Researcher: The target is an LprI family lysozyme inhibitor protein from Succinivibrio: MKTKLSWIFILCFLFQSYALADADDDFKQCSLLAEDDFALSECYNSAISAYEKRVMSALNDILNADIEDSYKMDLKNSHRAWINYKEMTSKVIYSAQDGIAASVISSDFILKTTKQHALILEDLKKTLGLL

The starting antibody Fv, with heavy (H:) and light (L:) chains each numbered sequentially, is: VH: EVQLQESGPSLVKPSQTLSLTCSVTGDSVTYGSWSWIRKFPGNKLEYMGYITFDGDAEYHPSLKSRISITRDTSKNQYYLQLNSVTTEDTATYYCASTRRNVWGAGTTVTVSS VL: DIVLTQSPATLSVTPGDSVSLSCRASQSIRKILHWYQQKSHESPRLLIKYTSVRESGIPSRFSGSGSGTDFTLSINSVETEDFGMYFCQQDYTWPPTFGGGTKLEIK

Predicted starting complex, target first:
């Protein structure tokens, strides 16, 4: 009977979900108030940084856990592949577009993929019982 | 916010090993990639290599036989080791995170007998 | 390695002049070219990324253009704080490489 543990996981998950929504709300408000391209760029940079911190926090928590080394190696390889995908795709975007349009499209791509990666790693922490 | 600071000797003799330290504050050295870049007399810049989140490093092909980039996560530092130096390795050495657009102030190393 | 050739090596100008700095790549790097400024006793400072995107805090008098192998950094109405070294850099193909630099100096 692990009902108490299940409720603890649910509560922790809800707090993490709320934190994720806060970062999205901050970006939306920042972007609505942005007066020019530089202000918009700062909105993207701030949101990307917030999700990057969540990515690395979740990744480090898993890598420091008492779990199989082969699992950690597979995760490191998966994360490296994600970094390569992100960087190569950004270069494709910049090659296809000029100036500010490329910057906005690339920043939006980076924000979306970084958010998704953070959510995946945080769900993985929960699955592994590391909350 | 993120700051990088190089430290190490300013003078190294030919055939010896150049060892430099980059101290990182404001971010973890396990987050992203961290680079070493040098500027020769005459203003030529060379990207030497980088170390990534898991301790793997990638090196400029011309240096691969004698360069090592490592880190110590508990000290939040990463390191450059360049073996068998010659006077042609005289340069200002920078640690940098080019993705973050953050560079250290640089440290000038002279290789001379 | 992709060679970046910058010209001219030195530009001597009076504040208020408008100038263009050239960077030529030995093979196509698409638009994956960045411009740095380095003043005496300072570390390099990113001005323009991906050919034409100004970094945050960089004055609008700086602009970049080009594609493929030919790239230009333009400075409209040079100010006294603009004097120093300018480097182009590519990271389209490993390893990243820098141009030899253009020195912008007061006439």
């Amino acid at each position: 009977m692990k009902t108490k543990l299940s409720w603890i996981f649910i509560l922790c998950f809800l707090f993490q979900s709320y934190a994720l929504a806060d970062a999205d709300d901050d970006f939306k408000q920042c972007s609505l108030l942005a007066e020019d391209d530089f202000a918009l760029s700062e909105c993207y940079n701030s949101a990307i940084s917030a999700y990057e911190k969540r990515v690395m926090s979740a990744l480090n928590d898993i890598l420091n856990a008492d779990i199989e080394d082969s699992y950690k190696m597979d995760l490191k390889n998966s994360h490296r592949a994600w970094i390569n995908y992100k960087e190569m795709t950004s270069k494709v975007i910049y090659s296809a577009q000029d100036g500010i349009a490329a910057s906005v499209i690339s920043s939006d791509f980076i924000l979306k993929t970084t958010k998704q990666h953070a959510l995946i790693l945080e769900d993985l922490k929960k699955t592994l019982g590391l909350l | 916010e993120v700051q990088l600071q190089e430290s190490g000797p300013s003078l190294v003799k030919p055939s010896q090993t150049l060892s430099l330290t980059c101290s990182v504050t404001g971010d973890s050295v396990t987050y992203g990639s961290w680079s070493w870049i040098r500027k020769f007399p005459g203003n030529k810049l060379e990207y030497m290599g980088y170390i990534t989140f898991d301790g793997d490093a990638e090196y400029h092909p011309s240096l691969k036989s004698r360069i090592s980039i490592t880190r110590d996560t508990s000290k939040n530092q990463y390191y450059l080791q360049l073996n068998s130096v010659t006077t042609e390795d005289t340069a200002t050495y920078y640690c940098a995170s080019t993705r973050r657009n953050v560079w250290g102030a640089g440290t000038t190393v002279t290789v001379s007998s | 390695d992709i060679v970046l050739t910058q010209s001219p090596a030195t530009l001597s100008v009076t504040p208020g002049d408008s100038v263009s700095l050239s960077c030529r790549a030995s093979q196509s790097i698409r638009k994956i070219l960045h411009w740095y400024q380095q003043k005496s006793h300072e570390s390099p400072r990113l001005l323009i990324k991906y050919t034409s995107v100004r970094e945050s805090g960089i004055p609008s008098r700086f602009s970049g253009s080009g594609s493929g192998t030919d790239f230009t950094l333009s400075i409209n109405s040079v100010e006294t704080e603009d004097f120093g070294m300018y480097f182009c850099q590519q990271d389209y193909t490993w390893p990243p490489t820098f141009g030899g630099g253009t020195k912008l100096e007061i006439k």

Modeller: All structures and binding effects here are computed rather than measured, and could be mistaken.

Researcher: Would you keep or drop the mutant with L:V53I and L:Y92F?

Modeller: Drop it; predicted binding suffers. In CDR-L2, the larger isoleucine retains valine's packing on target G99 and S103 and adds Y94. In CDR-L3, removing the tyrosine hydroxyl ends a faint contact with target K91. These small shifts don't clearly explain the decline.

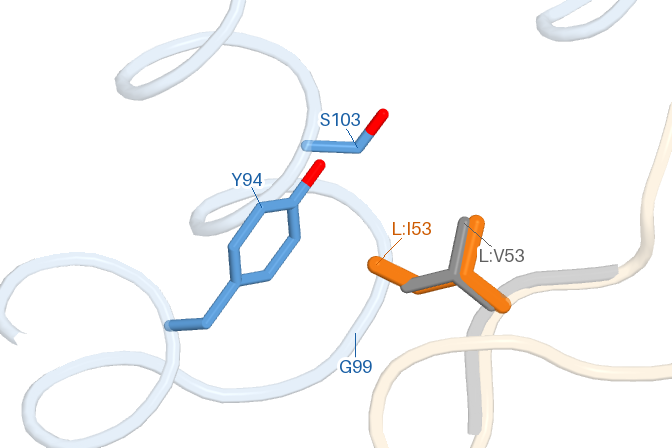
L:V53I beside target Y94, G99 and S103, with the old side chain gray, the new one orange and target residues blue. Each close-up shows one of several predicted models, with close polar atoms joined by dashes; some don't hold up in repeat predictions, and the text doesn't count them.

Researcher: What's the verdict on L:Y50N with L:S56A?

Modeller: Unfavorable: much weaker predicted binding, with no reliable placement on the target. In the baseline, L:Y50 rests against target Y94, while L:S56 only grazes F38 and E42. Losing the aromatic packing is the likelier cause, though the substitutions aren't separated.

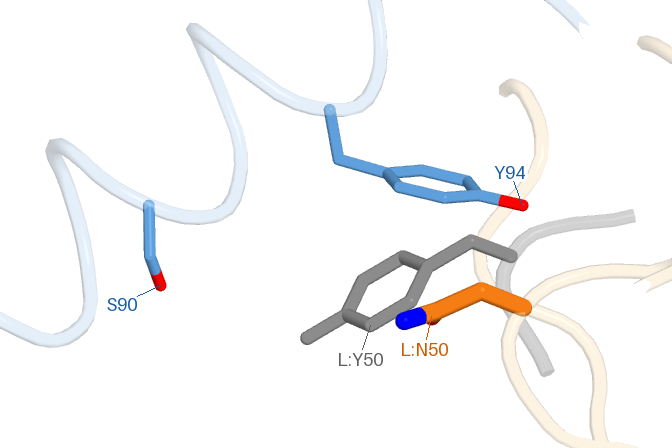
L:Y50N with target S90 and Y94.

Researcher: Do H:T98L, L:R30N and L:S56G give the target a stronger partner?

Modeller: Yes, a stronger one in the prediction, and this becomes the baseline. Neither residue at H:98 in CDR-H3 touches the target steadily. L:N30 only brushes target S95, where arginine packed, and L:G56 stays near F38 but leaves E42. Contacts thin out, so they don't account for the gain.

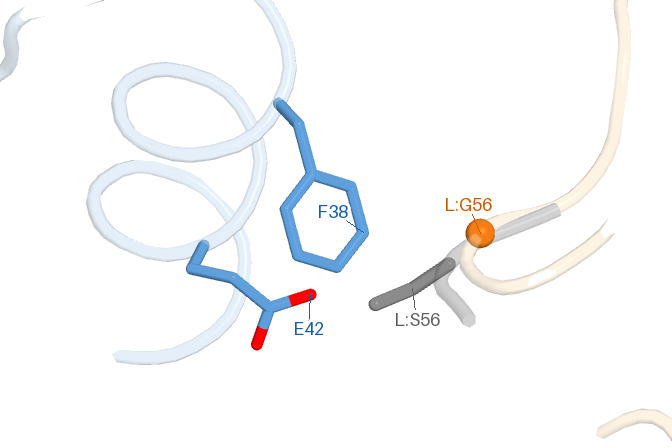
L:S56G with target F38 and E42.

Researcher: Keep or drop H:Y31I with L:P95L?

Modeller: Keep it as the new baseline; modelled binding improves. In CDR-H1, the tyrosine hydrogen-bonds to target E52 and lies against E52 and M56. Isoleucine gives up that bond and packs on K53 and M56, perhaps suiting the methionine and the lysine's hydrocarbon stem. L:95 has no stable target contact either way, but could contribute indirectly.

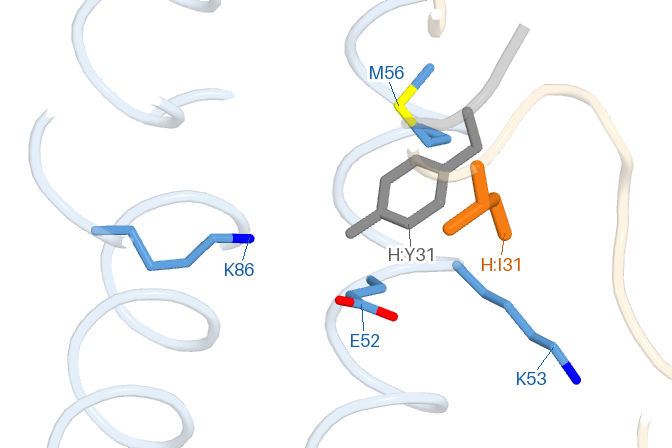
H:Y31I with target E52, K53, M56 and K86.

Researcher: How do you judge H:F53Q with L:K31N?

Modeller: Unfavorable: expected binding falls sharply, and the pose becomes uncertain. H:F53 in CDR-H2 nestles among target M56, L59, H79, R80 and I83, a largely nonpolar patch that glutamine probably fills poorly. L:K31 packs on target S95 and forms a salt bridge with D98, which neutral asparagine cannot make. Either loss could be responsible.

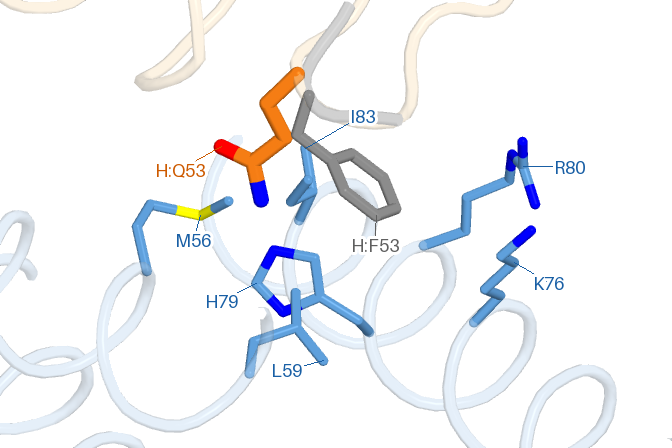
H:F53Q laid onto the baseline pose, with target M56, L59, K76, H79, R80 and I83.

Researcher: Do L:N30R and L:I32W make a stronger partner than the baseline?

Modeller: No, a far weaker one by prediction, without a dependable pose. L:N30 only skims target S95, and arginine was accommodated there in the starting design. That points toward L:32 in CDR-L1, where isoleucine packs on target K91 and tryptophan may be too bulky.

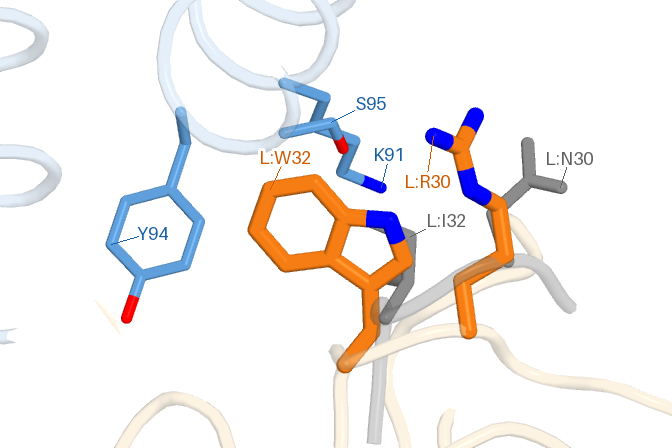
L:I32W and L:N30R with target K91, Y94 and S95.

Researcher: Would you keep H:D54N with H:R99Y?

Modeller: Drop it; computed binding suffers badly, and no convincing pose emerges. The baseline has salt bridges from H:D54 to target R80 and from H:R99 to target E87. Neutralizing both plausibly outweighs any relief from the repulsion between H:R99 and target K86.

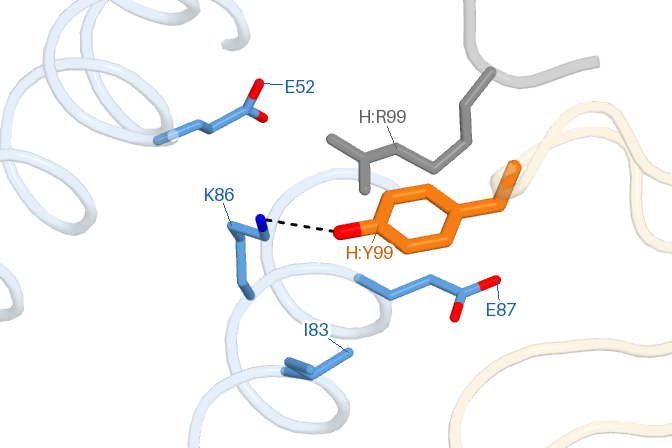
H:R99Y with target E52, I83, K86 and E87.

Researcher: What's the verdict on L:Y50T with L:S52T?

Modeller: Unfavorable: much weaker modelled binding. L:T50 still meets target Y94, though threonine offers less surface than a ring. L:T52 retains serine's hydrogen bond to the target G99 backbone but loses its hydrogen bond and packing with D98. The salt bridge from H:R99 to target E87 also disappears, so the damage may be spread out.

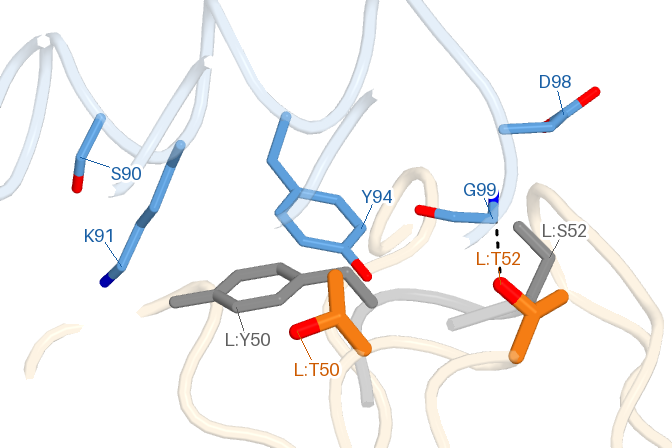
L:S52T and L:Y50T with target S90, K91, Y94, D98 and G99.

Researcher: Does the target get a stronger partner from H:T30K and L:Y50M?

Modeller: No, a much weaker one is predicted, and its placement is unresolved. H:T30 sits lightly against target M56 and N60, where lysine adds length and positive charge. Methionine at L:50 is hydrophobic but lacks the flat ring that meets target Y94, which may matter more than hydrophobicity alone.

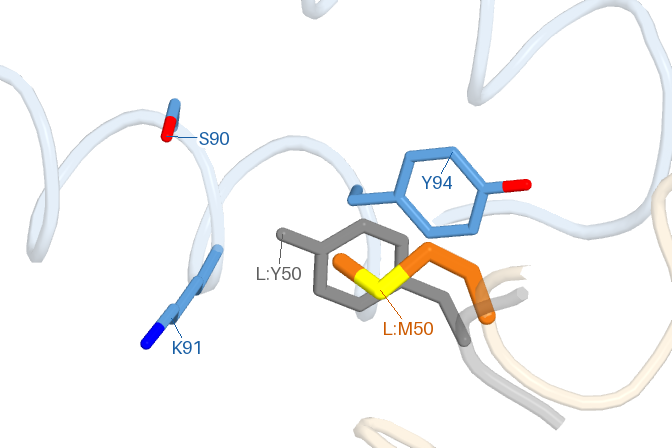
L:Y50M with target S90, K91 and Y94.

Researcher: Keep or drop H:F53Y with L:N30D?

Modeller: Drop it; predicted binding falls steeply, with no trustworthy pose. Tyrosine adds a hydroxyl where H:F53 fits against target M56, L59 and I83, possibly crowding the patch or burying an unpaired polar group. But L:D30 also puts a negative charge by target S95, so the blame is uncertain.

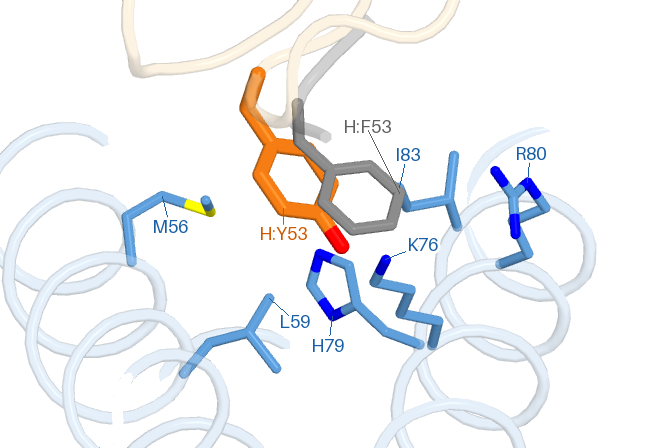
H:F53Y laid onto the baseline pose, with target M56, L59, K76, H79, R80 and I83.

Researcher: What's your reading of H:D54W, L:K31S and L:G56L together?

Modeller: Unfavorable: far weaker expected binding, and the antibody finds no clear position. The substitutions remove the charges that pair H:D54 with target R80 and L:K31 with target D98, and add bulk where L:G56 grazes target F38. The lost salt bridges are the natural suspects.

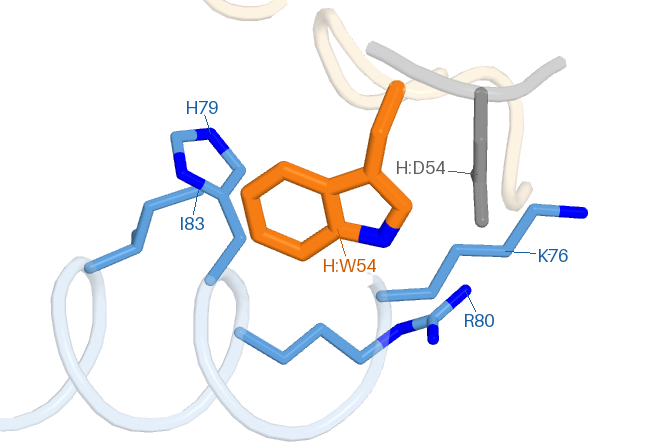
H:D54W laid onto the baseline pose, with target K76, H79, R80 and I83.

Researcher: Do L:S52P and L:G56D yield a stronger partner?

Modeller: No, a weaker one in the model. Proline has no hydrogen-bond donor, and serine's bonds to target D98 and the G99 backbone give way to glancing contact. L:D56 packs more against target F38 than glycine does, but a carboxylate probably gains little from a nonpolar ring.

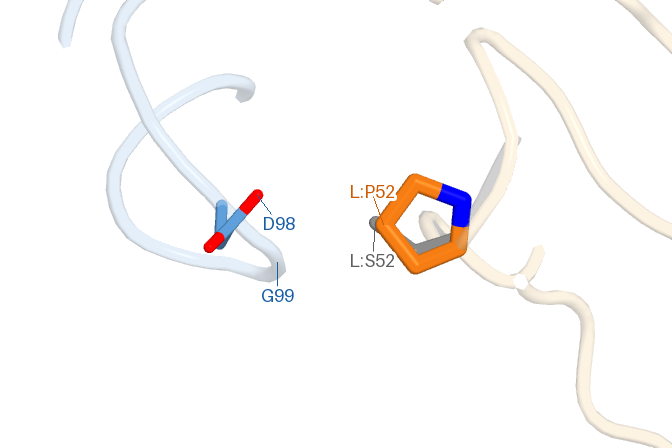
L:S52P with target D98 and G99.

Researcher: Would you keep the mutant with L:I32F, L:Y50T and L:D91N?

Modeller: Drop it; computed binding suffers greatly, and the pose is unreliable. Phenylalanine enlarges the side chain against target K91, and threonine removes the ring beside Y94. L:D91 hydrogen-bonds to target K91 through its backbone, which asparagine could preserve, though the charge is lost. No single substitution can be blamed.

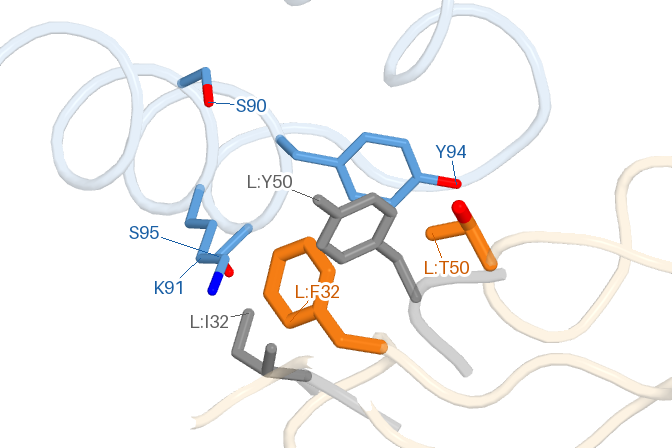
L:I32F and L:Y50T with target S90, K91, Y94 and S95.

Researcher: What's the verdict on H:T30D with H:D56E?

Modeller: Favorable: stronger predicted binding, so both carry forward. Where threonine only brushed target M56 and N60, H:D30 hydrogen-bonds to N60, whose amide suits a carboxylate. Meanwhile, H:56 trades its salt bridge with target R80 for a faint contact, and L:S52 stops packing on target D98. The new bond may outweigh these losses, though its effect isn't isolated.

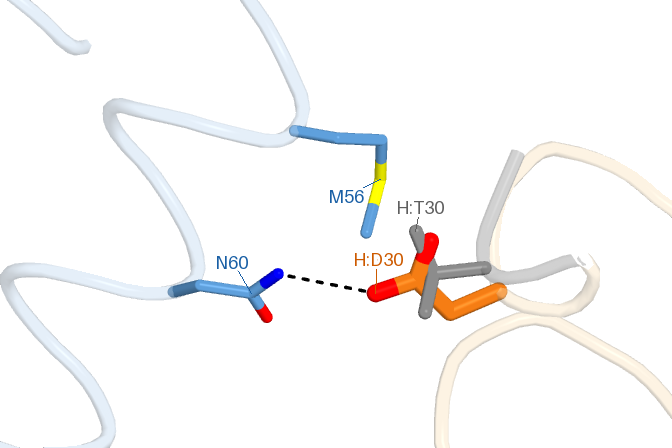
H:T30D with target M56 and N60.

Researcher: Which design is best overall?

Modeller: That mutant, which has a confidently modelled interface and far better predicted binding than the start. It carries H:T30D, H:Y31I, H:D56E, H:T98L, L:R30N, L:S56G and L:P95L.

Its sequence is: VH: EVQLQESGPSLVKPSQTLSLTCSVTGDSVDIGSWSWIRKFPGNKLEYMGYITFDGEAEYHPSLKSRISITRDTSKNQYYLQLNSVTTEDTATYYCASLRRNVWGAGTTVTVSS VL: DIVLTQSPATLSVTPGDSVSLSCRASQSINKILHWYQQKSHESPRLLIKYTSVREGGIPSRFSGSGSGTDFTLSINSVETEDFGMYFCQQDYTWLPTFGGGTKLEIK

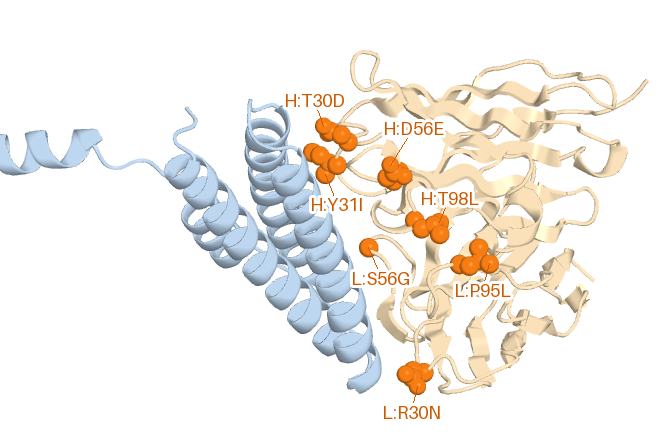
The whole final complex, with the target pale blue, the binder pale orange and side chains that differ from the start as orange spheres.

Researcher: What does this target want from a binder?

Modeller: The predictions favor two packing regions with polar contacts around them, though every mutant combines substitutions, so individual preferences are inferred.

On the heavy chain, they favor phenylalanine at H:53 against the helical patch around target M56, L59 and I83, a compact hydrophobe at H:31 by K53 and M56, and aspartates at H:30 and H:54 for N60 and R80. H:R99 supplies a positive charge for a target glutamate, E52 in the final model.

On the light chain, they favor tyrosine at L:50 against target Y94, isoleucine at L:32 against K91, and L:D91's backbone bond to that lysine. The adjoining target loop pairs with lysine at L:31 for D98 and serine at L:52 for the G99 backbone.

They argue against adding polarity at H:53, removing the ring at L:50, enlarging L:32, replacing L:S52, or neutralizing H:D54, H:R99 or L:K31. The salt bridge from H:56 appears dispensable, and extra contact alone doesn't ensure better predicted binding.